Interviewer: The target is an Achromobacter pyridoxal phosphate-dependent enzyme with the aminotransferase class I/II fold, possibly just one domain: MPRNQAFQRRRDDCLDALNAIEGIHCRTPEGAFYLFPSCEGLIGRTTPQGRVLKSDVHVSQFFLEAAHVAVVPGSAFGAEGYFRISFATSDERLAQACKRLRDTCDTLD

The starting binder is an antibody Fv: VH: QVQLKESGPGLVAPSQSLSITCTVSGFPLTGYLIHWVRQPPGKGLEWLGVIGNGIPLEYNSALMSRLSINRDNSKSQVFLKLNSLQTDDTAIYYCARENDRDGKALDYWGQGTLVTVSA VL: DIQMTQSPASLSASVGETVTITCRASENIDFFVAWYQHKQGKSPQLLVYNADDLAEGVPSRFSGSGSGTQFSLKINSLQPEDFGSYYCQHLDTYIVTFGGGTKLEIK

The predicted pose of the binder on its target:
């Protein structure tokens, strides 16, 4: 189906964008509408406001506040050090979210 | 099998608080997001909020000042609390599981519990 | 936030007829629409997800279609058990938006 192939390209583009961010690593998912990246490489870093990110919950809150990107902390599923981001949205919204995440992560020490 | 079951007080007076328990079975609660939805008499479905593994993620903005969602540490239970009840809080209250695999939908729902707010 | 506008608000039809219910999103949501059936005294039941994927156990007389901002639920050959209310829904990250509902009455 053309829909499934276009959606897989969208997934792959998002995966590439996330893996280009220092401190984030994500494996290719199987059949899900979500990516489940590790943010362990961001834990311990400091925001421009001087806050230390001590958990995936802090990372997810930082993404919401500074990048305006809502994600689900992995701790919500018992998977500490990860977060869930959906690529089940429009191409434009996904590309903007990935850019904002990269720009925001670049501000961390 | 996957089941959710709401248990609530039935009749509650205005200005008091409502507490509803959602008990789940057949799946690991910690692996899923649980949503709360209500339906007032003669009206449509109204989303109330969502919680993960002990982490409330979002509340309906119109209700957030009166609403909290929590999880019981003892086991497979999710709680809805709504304070400062008004008669228009009368509704059937549901908990529902978010599907994390096949699509962005609520795949299993509880049977619902009717709460009537009346003097 | 995304708004879901559902029509008609109510609909009467006879057993054996075919009906279509529509839902319009305020912005492009691709194919991420679900449809639910809600009968009086019962829990809501998922019928369709991803606009046109039929949920397990749902009769093939139900079908969904659409993409972008316009979506439809079609019920072929209405049965007496099909009366009740129908809702479209979008889920954005973790925020759920329901359409206003369609009450289907069988004559």
């Amino acid at each position: 189906m053309p829909r499934n192939q276009a959606f897989q390209r969208r997934r792959d583009d998002c995966l590439d964008a996330l893996n280009a961010i220092e401190g984030i690593h994500c494996r290719t998912p199987e059949g899900a509408f979500y990516l489940f990246p590790s943010c362990e490489g961001l834990i311990g870093r400091t925001t421009p406001q001087g806050r230390v990110l001590k958990s995936d919950v802090h990372v997810s809150q930082f993404f919401l506040e500074a990048a305006h990107v809502a994600v689900v902390p992995g701790s919500a599923f018992g998977a500490e050090g990860y977060f869930r981001i959906s690529f089940a949205t429009s191409d434009e919204r996904l590309a903007q979210a990935c850019k904002r995440l990269r720009d925001t992560c670049d501000t961390l020490d | 099998q996957v089941q959710l079951k709401e248990s609530g007080p039935g009749l509650v007076a205005p200005s008091q608080s409502l507490s509803i328990t959602c008990t789940v079975s057949g799946f690991p609660l910690t692996g899923y997001l649980i949503h709360w939805v209500r339906q007032p008499p003669g009206k449509g479905l109204e989303w109330l909020g969502v919680i993960g593994n002990g982490i409330p993620l979002e509340y309906n903005s119109a209700l957030m000042s009166r609403l909290s969602i929590n999880r019981d540490n003892s086991k497979s239970q999710v709680f809805l609390k709504l304070n400062s009840l008004q008669t228009d809080d009368t509704a059937i209250y549901y908990c529902a599981r978010e599907n994390d695999r096949d699509g962005k939908a609520l795949d299993y729902w509880g049977q619902g519990t009717l709460v009537t707010v009346s003097a | 936030d995304i708004q879901m506008t559902q029509s008609p608000a109510s609909l009467s039809a006879s057993v054996g007829e075919t009906v279509t219910i529509t839902c319009r999103a305020s912005e492009n949501i691709d194919f991420f629409v679900a449809w639910y059936q809600h009968k009086q005294g019962k829990s809501p039941q998922l019928l369709v997800y991803n606009a046109d994927d039929l949920a397990e156990g749902v009769p093939s007389r139900f079908s969904g279609s659409g993409s972008g901002t316009q979506f439809s639920l079609k019920i072929n050959s209405l049965q007496p058990e099909d009366f009740g209310s129908y809702y479209c829904q979008h889920l954005d990250t973790y925020i759920v938006t329901f359409g206003g509902g369609t009450k289907l009455e069988i004559k």

What is the site like?

Designer: The target presents nonpolar and aromatic residues, including Phe7, Phe33, Tyr34, Val72 and Phe77, alongside positively charged Arg3, Arg10, Arg84 and Arg93. Numbering is sequential along each chain, and antibody residues are labelled heavy-chain or light-chain. All structures and binding effects here are computed estimates that experiments would have to confirm.

Interviewer: What does heavy-chain Lys104 to Ile do, in CDR-H3?

Designer: It is far superior by the score and enters the parent sequence, the best design so far. Lysine hydrogen-bonds to the target's Ser86 and rests on Ala88. Isoleucine gives up that bond but packs against Phe33, Tyr34 and Ala88, suggesting that this patch prefers a hydrocarbon to a charge.

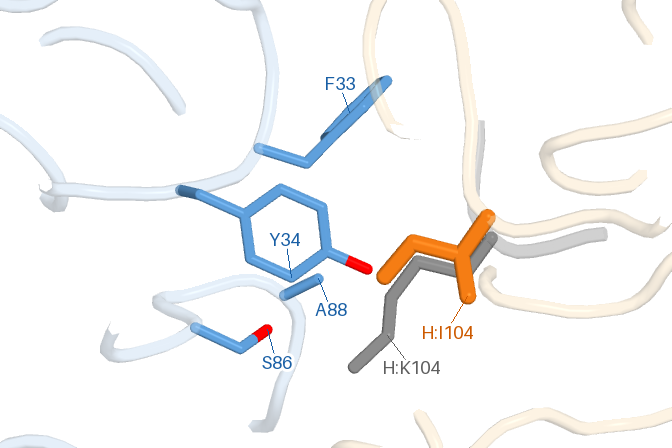
Heavy-chain Lys104 to Ile, with the old side chain gray, the new one orange, and target Phe33, Tyr34, Ser86 and Ala88 blue. In every panel, a dashed line is a polar contact in that particular model; the text goes by what most predictions agree on, which may be fewer bonds.

Interviewer: And light-chain Glu27 to Lys, in CDR-L1?

Designer: That is inferior by the score, so glutamate stays. Its salt bridge with the target's Arg93 disappears, and lysine, sharing arginine's charge, finds no lasting partner.

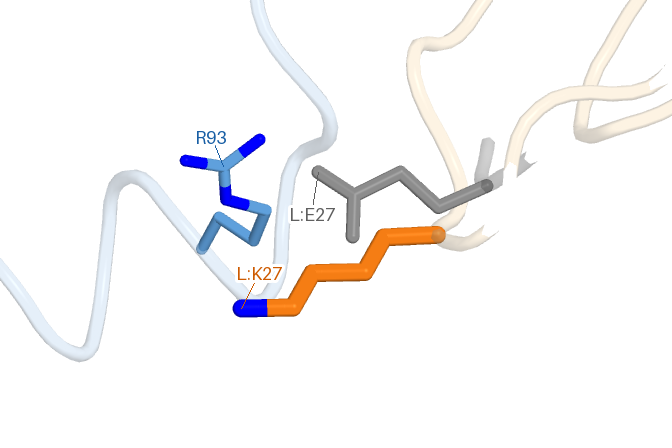
Light-chain Glu27 to Lys, with target Arg93.

Interviewer: What about heavy-chain Asp100 to Ser with light-chain Tyr94 to Val?

Designer: By the score, the pair is inferior. Aspartate lies against the target's Tyr34 and pairs with Arg84, while tyrosine covers Val72. Both smaller replacements only graze the surface, so either could be responsible.

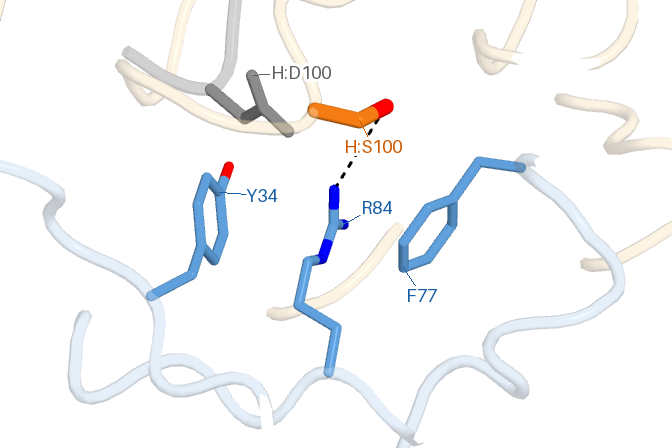
Heavy-chain Asp100 to Ser, with target Tyr34, Phe77 and Arg84.

Interviewer: How do heavy-chain Thr30 to Leu, heavy-chain Ala105 to Thr and light-chain Asp52 to Glu fare?

Designer: They are superior by the score, and all join the parent sequence. Leucine packs against the target's Phe77, which threonine only brushes. The longer glutamate keeps the salt bridge to Arg3 and adds packing there. Heavy-chain position 105 makes no stable contact either way. Extra packing may explain the gain, but no substitution is isolated.

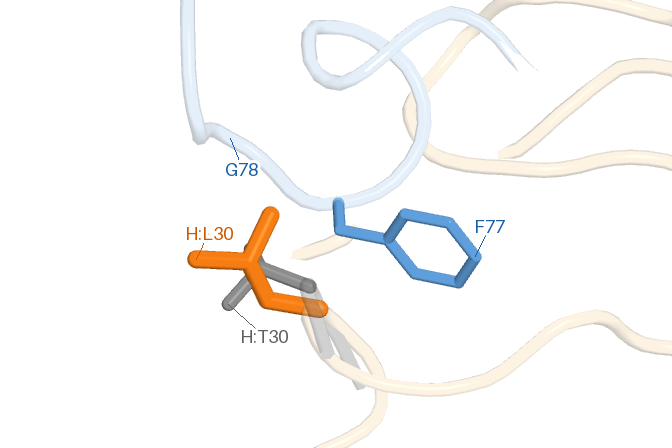
Heavy-chain Thr30 to Leu, with target Phe77 and Gly78.

Interviewer: And heavy-chain Gly31 to Val with light-chain Asp92 to Tyr?

Designer: The result is level by the score, and neither is kept. Valine, like glycine, hardly reaches the target's Phe77. Tyrosine trades the Arg93 salt bridge for a hydrogen bond to the Ser86 backbone and packing on Ser86, Ala88 and Thr89. Gains and losses may cancel.

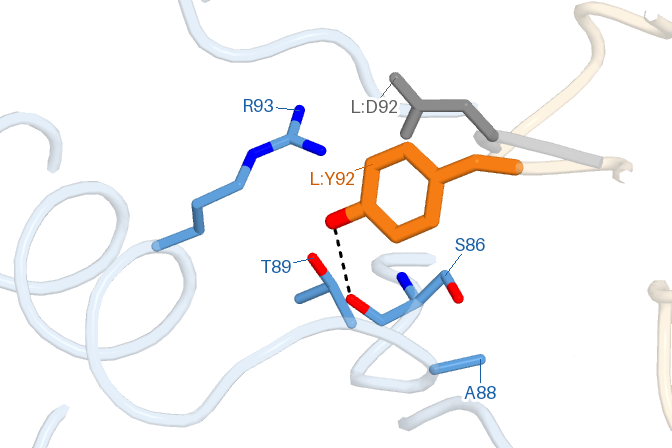
Light-chain Asp92 to Tyr, with target Ser86, Ala88, Thr89 and Arg93.

Interviewer: What happens with heavy-chain Asp100 to Val and light-chain Phe32 to Met?

Designer: This trial is inferior by the score. Valine still meets the target's Tyr34, but the phenylalanine spans Phe7, Phe33, Ala88 and Thr89, whereas methionine holds only Ala88. Losing the broad ring is a plausible cause, though the substitutions come together.

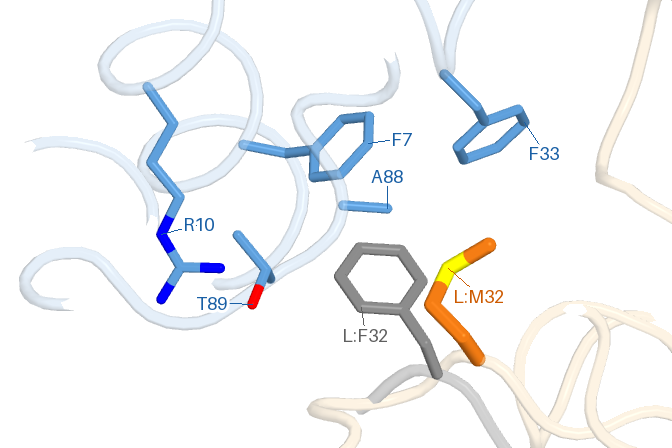
Light-chain Phe32 to Met, with target Phe7, Arg10, Phe33, Ala88 and Thr89.

Interviewer: How about heavy-chain Leu33 to Phe, in CDR-H1?

Designer: It is far inferior by the score. The ring keeps leucine's contacts with the target's Val72 and Phe77 and adds Ala76 and Arg84. However, heavy-chain Leu30 loses Phe77, and heavy-chain Asn53 loses its bond to the Ser75 backbone. Leucine seems to fit in a way that preserves its neighbors' contacts.

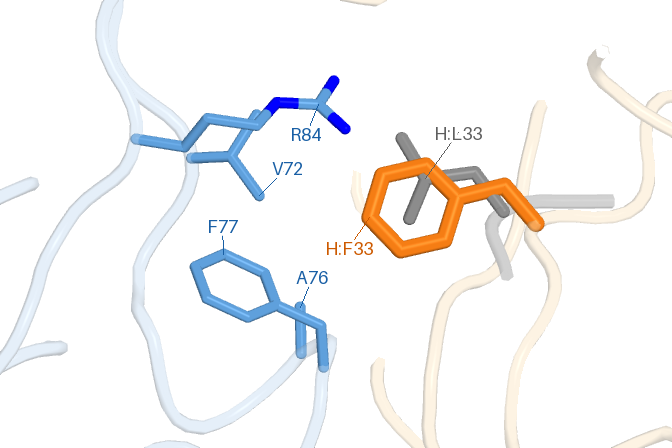
Heavy-chain Leu33 to Phe, with target Val72, Ala76, Phe77 and Arg84.

Interviewer: And heavy-chain Leu33 to Lys with heavy-chain Asp102 to Met?

Designer: Far inferior by the score, with no reliable binding arrangement predicted. Lysine might suit leucine's nonpolar spot poorly, and aspartate only skims the target's Phe33, but there are no new contacts to interpret.

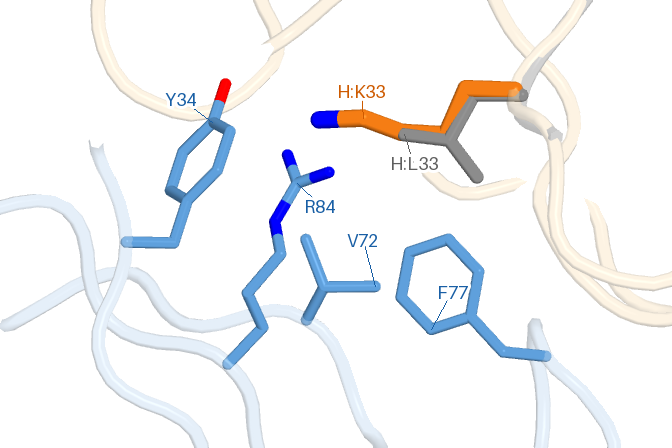
Heavy-chain Leu33 to Lys, laid onto the parent's pose, with target Tyr34, Val72, Phe77 and Arg84.

Interviewer: What of heavy-chain Gly52 to Phe with heavy-chain Asp100 to Trp?

Designer: These too are far inferior by the score, and the antibody's placement is uncertain. Glycine sits by the target's Ala76 and aspartate against Tyr34. Either large ring could crowd the interface.

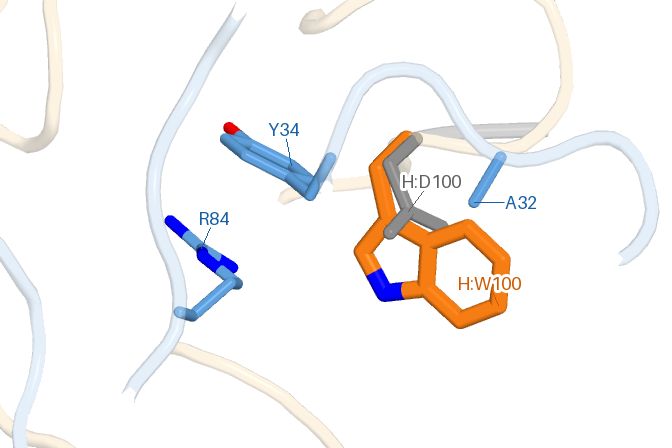
Heavy-chain Asp100 to Trp, laid onto the parent's pose, with target Ala32, Tyr34 and Arg84.

Interviewer: Suppose the light chain takes Phe31 to Trp, Phe32 to Tyr and Leu91 to Phe?

Designer: The combination is far inferior by the score. Tryptophan extends packing from the target's Arg3 and Phe7 to Ala6 and Arg10. Tyrosine hydrogen-bonds to Arg10 but loses Phe33, and light-chain position 91 remains marginal. Meanwhile heavy-chain Ile104 loses the target's Phe33 and Ala88, so added bulk may disturb more useful packing.

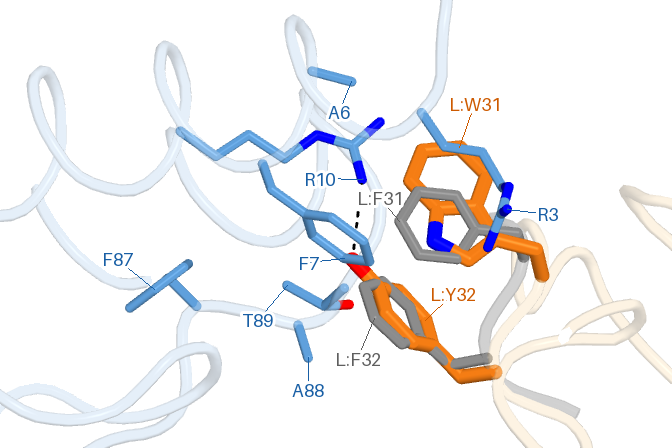
Light-chain Phe31 to Trp and Phe32 to Tyr, with target Arg3, Ala6, Phe7, Arg10, Phe87, Ala88 and Thr89.

Interviewer: And Gly31 to Glu, Gly52 to Leu and Glu98 to Tyr in the heavy chain?

Designer: By the score, that is far inferior. The new glutamate makes little contact, and leucine reaches the target's Val72, but tyrosine forfeits a hydrogen bond to Tyr34 and a salt bridge with Arg84. The antibody shifts, bringing heavy-chain Arg101 near the target's Arg84, where repulsion may add to the cost.

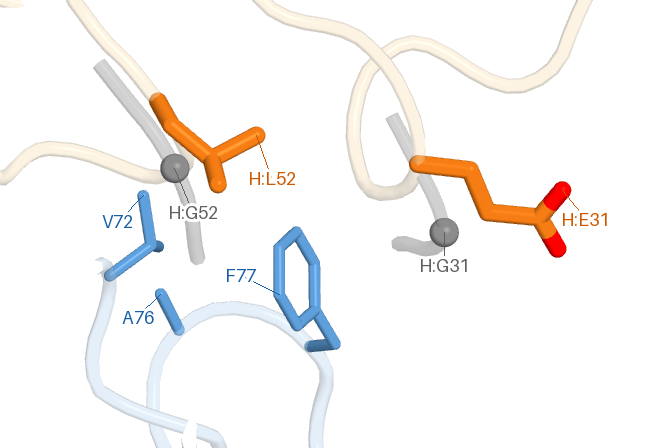
Heavy-chain Gly52 to Leu and Gly31 to Glu, with target Val72, Ala76 and Phe77.

Interviewer: What do heavy-chain Leu33 to Glu and heavy-chain Asp100 to Leu give?

Designer: A design far inferior by the score. Glutamate gains a salt bridge with the target's Arg84 but surrenders packing on Val72 and Phe77, while the new leucine maintains contact with Tyr34. Alongside the phenylalanine and lysine trials, this suggests heavy-chain position 33 needs both leucine's shape and its nonpolar character.

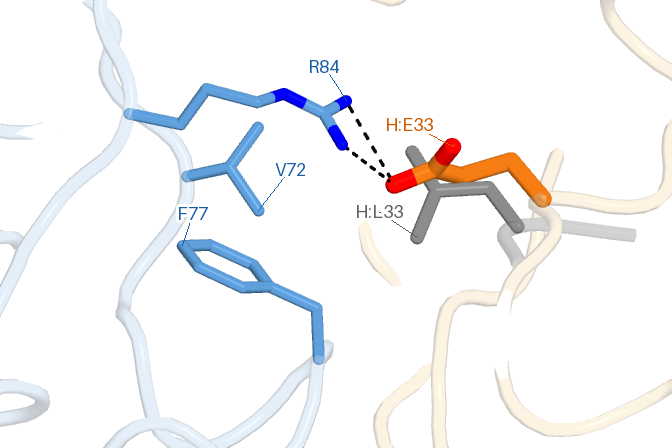
Heavy-chain Leu33 to Glu, with target Val72, Phe77 and Arg84.

Interviewer: How about heavy-chain Asn53 to Gly, heavy-chain Glu98 to Asp and light-chain Glu52 back to Asp?

Designer: Together they are far inferior by the score. Glycine loses asparagine's hydrogen bonds to the target's Ser75 and Ala76 backbone. The heavy-chain aspartate, perhaps too short, misses Tyr34 and Arg84, while the light-chain one keeps the Arg3 salt bridge without the packing. The pose also moves, so the causes cannot be separated.

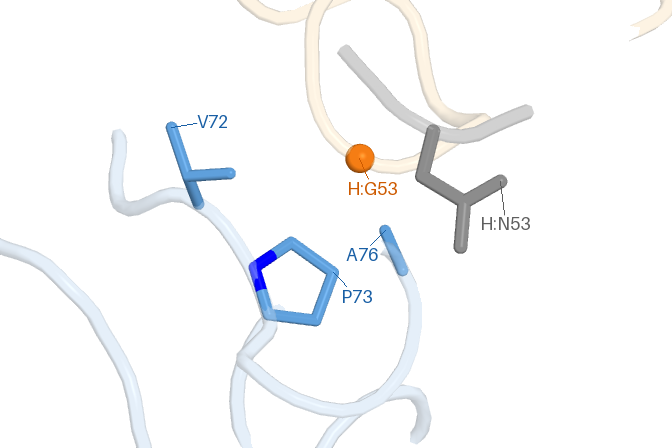
Heavy-chain Asn53 to Gly, with the parent laid onto the new pose, and target Val72, Pro73 and Ala76.

Interviewer: And light-chain Asp30 to Asn with light-chain Phe31 to Ser?

Designer: This pair is superior by the score and enters the parent sequence. Asparagine exchanges a salt bridge with the target's Arg10 for a hydrogen bond to the Thr89 backbone, and serine gives up packing on Arg3 and Phe7. These local changes do not readily explain the gain. CDR-H3 may settle better, since it forms new backbone hydrogen bonds with the target's Ala32 and Tyr34, although some other contacts lapse.

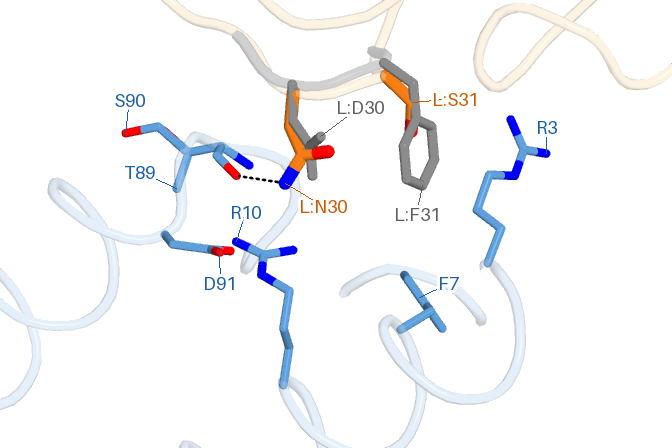
Light-chain Asp30 to Asn and Phe31 to Ser, with target Arg3, Phe7, Arg10, Thr89, Ser90 and Asp91.

Interviewer: What about heavy-chain Glu98 to Asp with light-chain Asn30 back to Asp?

Designer: That is far inferior by the score, with no dependable pose. The parent's links to the target's Arg84 and Thr89 are both at stake. Earlier parents accommodate light-chain Asp30, so suspicion leans toward the shortened glutamate.

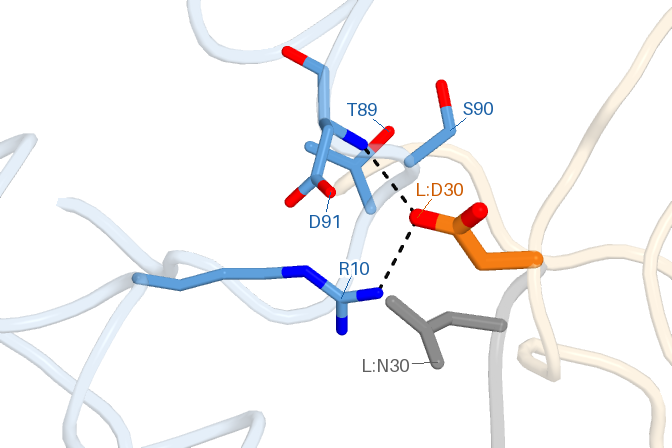
Light-chain Asn30 to Asp, with target Arg10, Thr89, Ser90 and Asp91.

Interviewer: And heavy-chain Leu57 to Tyr, in CDR-H2?

Designer: Alone, it is far inferior by the score, leaving the complex poorly defined. Leucine nestles against the target's Val72 and Pro73, where a longer ring with a hydroxyl may not fit.

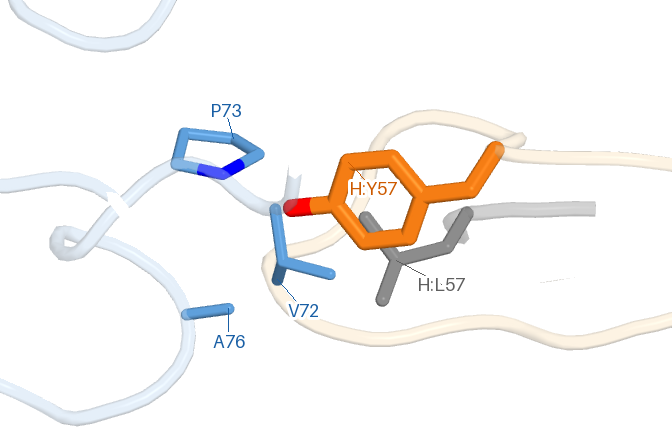
Heavy-chain Leu57 to Tyr, with target Val72, Pro73 and Ala76.

Interviewer: What does heavy-chain Gly103 to Asp do?

Designer: By the score it is far inferior. Glycine skirts the target's Tyr34 and Arg84, and aspartate merely brushes Phe33. Heavy-chain Asp100 loses its backbone hydrogen bond to the target's Tyr34, so the loop may depend on glycine's small size or flexibility.

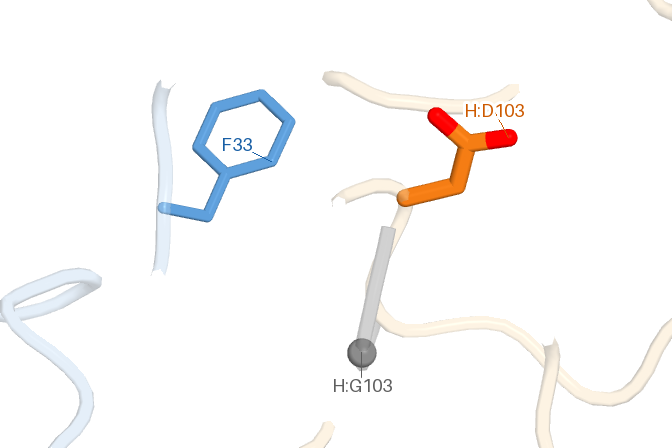
Heavy-chain Gly103 to Asp, with the parent laid onto the new pose, and target Phe33.

Interviewer: Which design is best overall?

Designer: The one carrying heavy-chain Leu30, Ile104 and Thr105 with light-chain Asn30, Ser31 and Glu52. It is far superior to the start by the score, with a confidently predicted interface: VH: QVQLKESGPGLVAPSQSLSITCTVSGFPLLGYLIHWVRQPPGKGLEWLGVIGNGIPLEYNSALMSRLSINRDNSKSQVFLKLNSLQTDDTAIYYCARENDRDGITLDYWGQGTLVTVSA VL: DIQMTQSPASLSASVGETVTITCRASENINSFVAWYQHKQGKSPQLLVYNAEDLAEGVPSRFSGSGSGTQFSLKINSLQPEDFGSYYCQHLDTYIVTFGGGTKLEIK

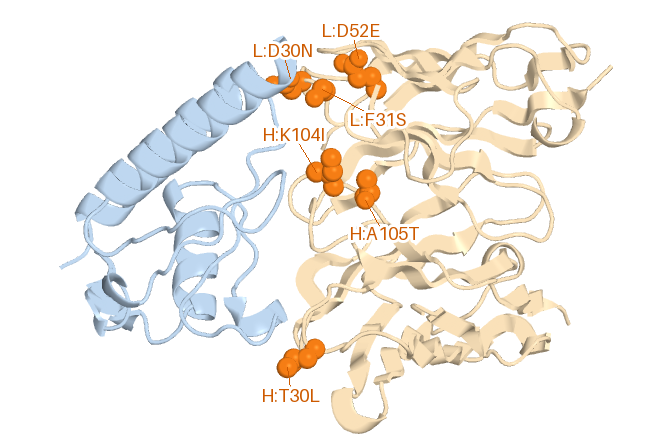
The final complex, with the target pale blue, the antibody pale orange, and side chains differing from the start as orange spheres.

Interviewer: What does this target want from a binder?

Designer: The predictions favor closely fitted nonpolar side chains: heavy-chain Ile104 and light-chain Phe32 at the target's Phe33, heavy-chain Leu33 at Phe77, and heavy-chain Leu57 at Val72 and Pro73. They also favor acids facing the target's arginines, with light-chain Glu27 at Arg93, light-chain Glu52 and Asp53 at Arg3, and heavy-chain Glu98 at Arg84. Heavy-chain Asn53 and light-chain Asn30 supply hydrogen bonds to the target's backbone, though neither is tested alone.

The predictions argue against enlarging the leucines at heavy-chain 33 and 57, putting a charge at heavy-chain 33, 103 or 104, reversing the charge at light-chain 27, and probably shortening heavy-chain Glu98. An added contact is a poor trade when it unsettles its neighbors.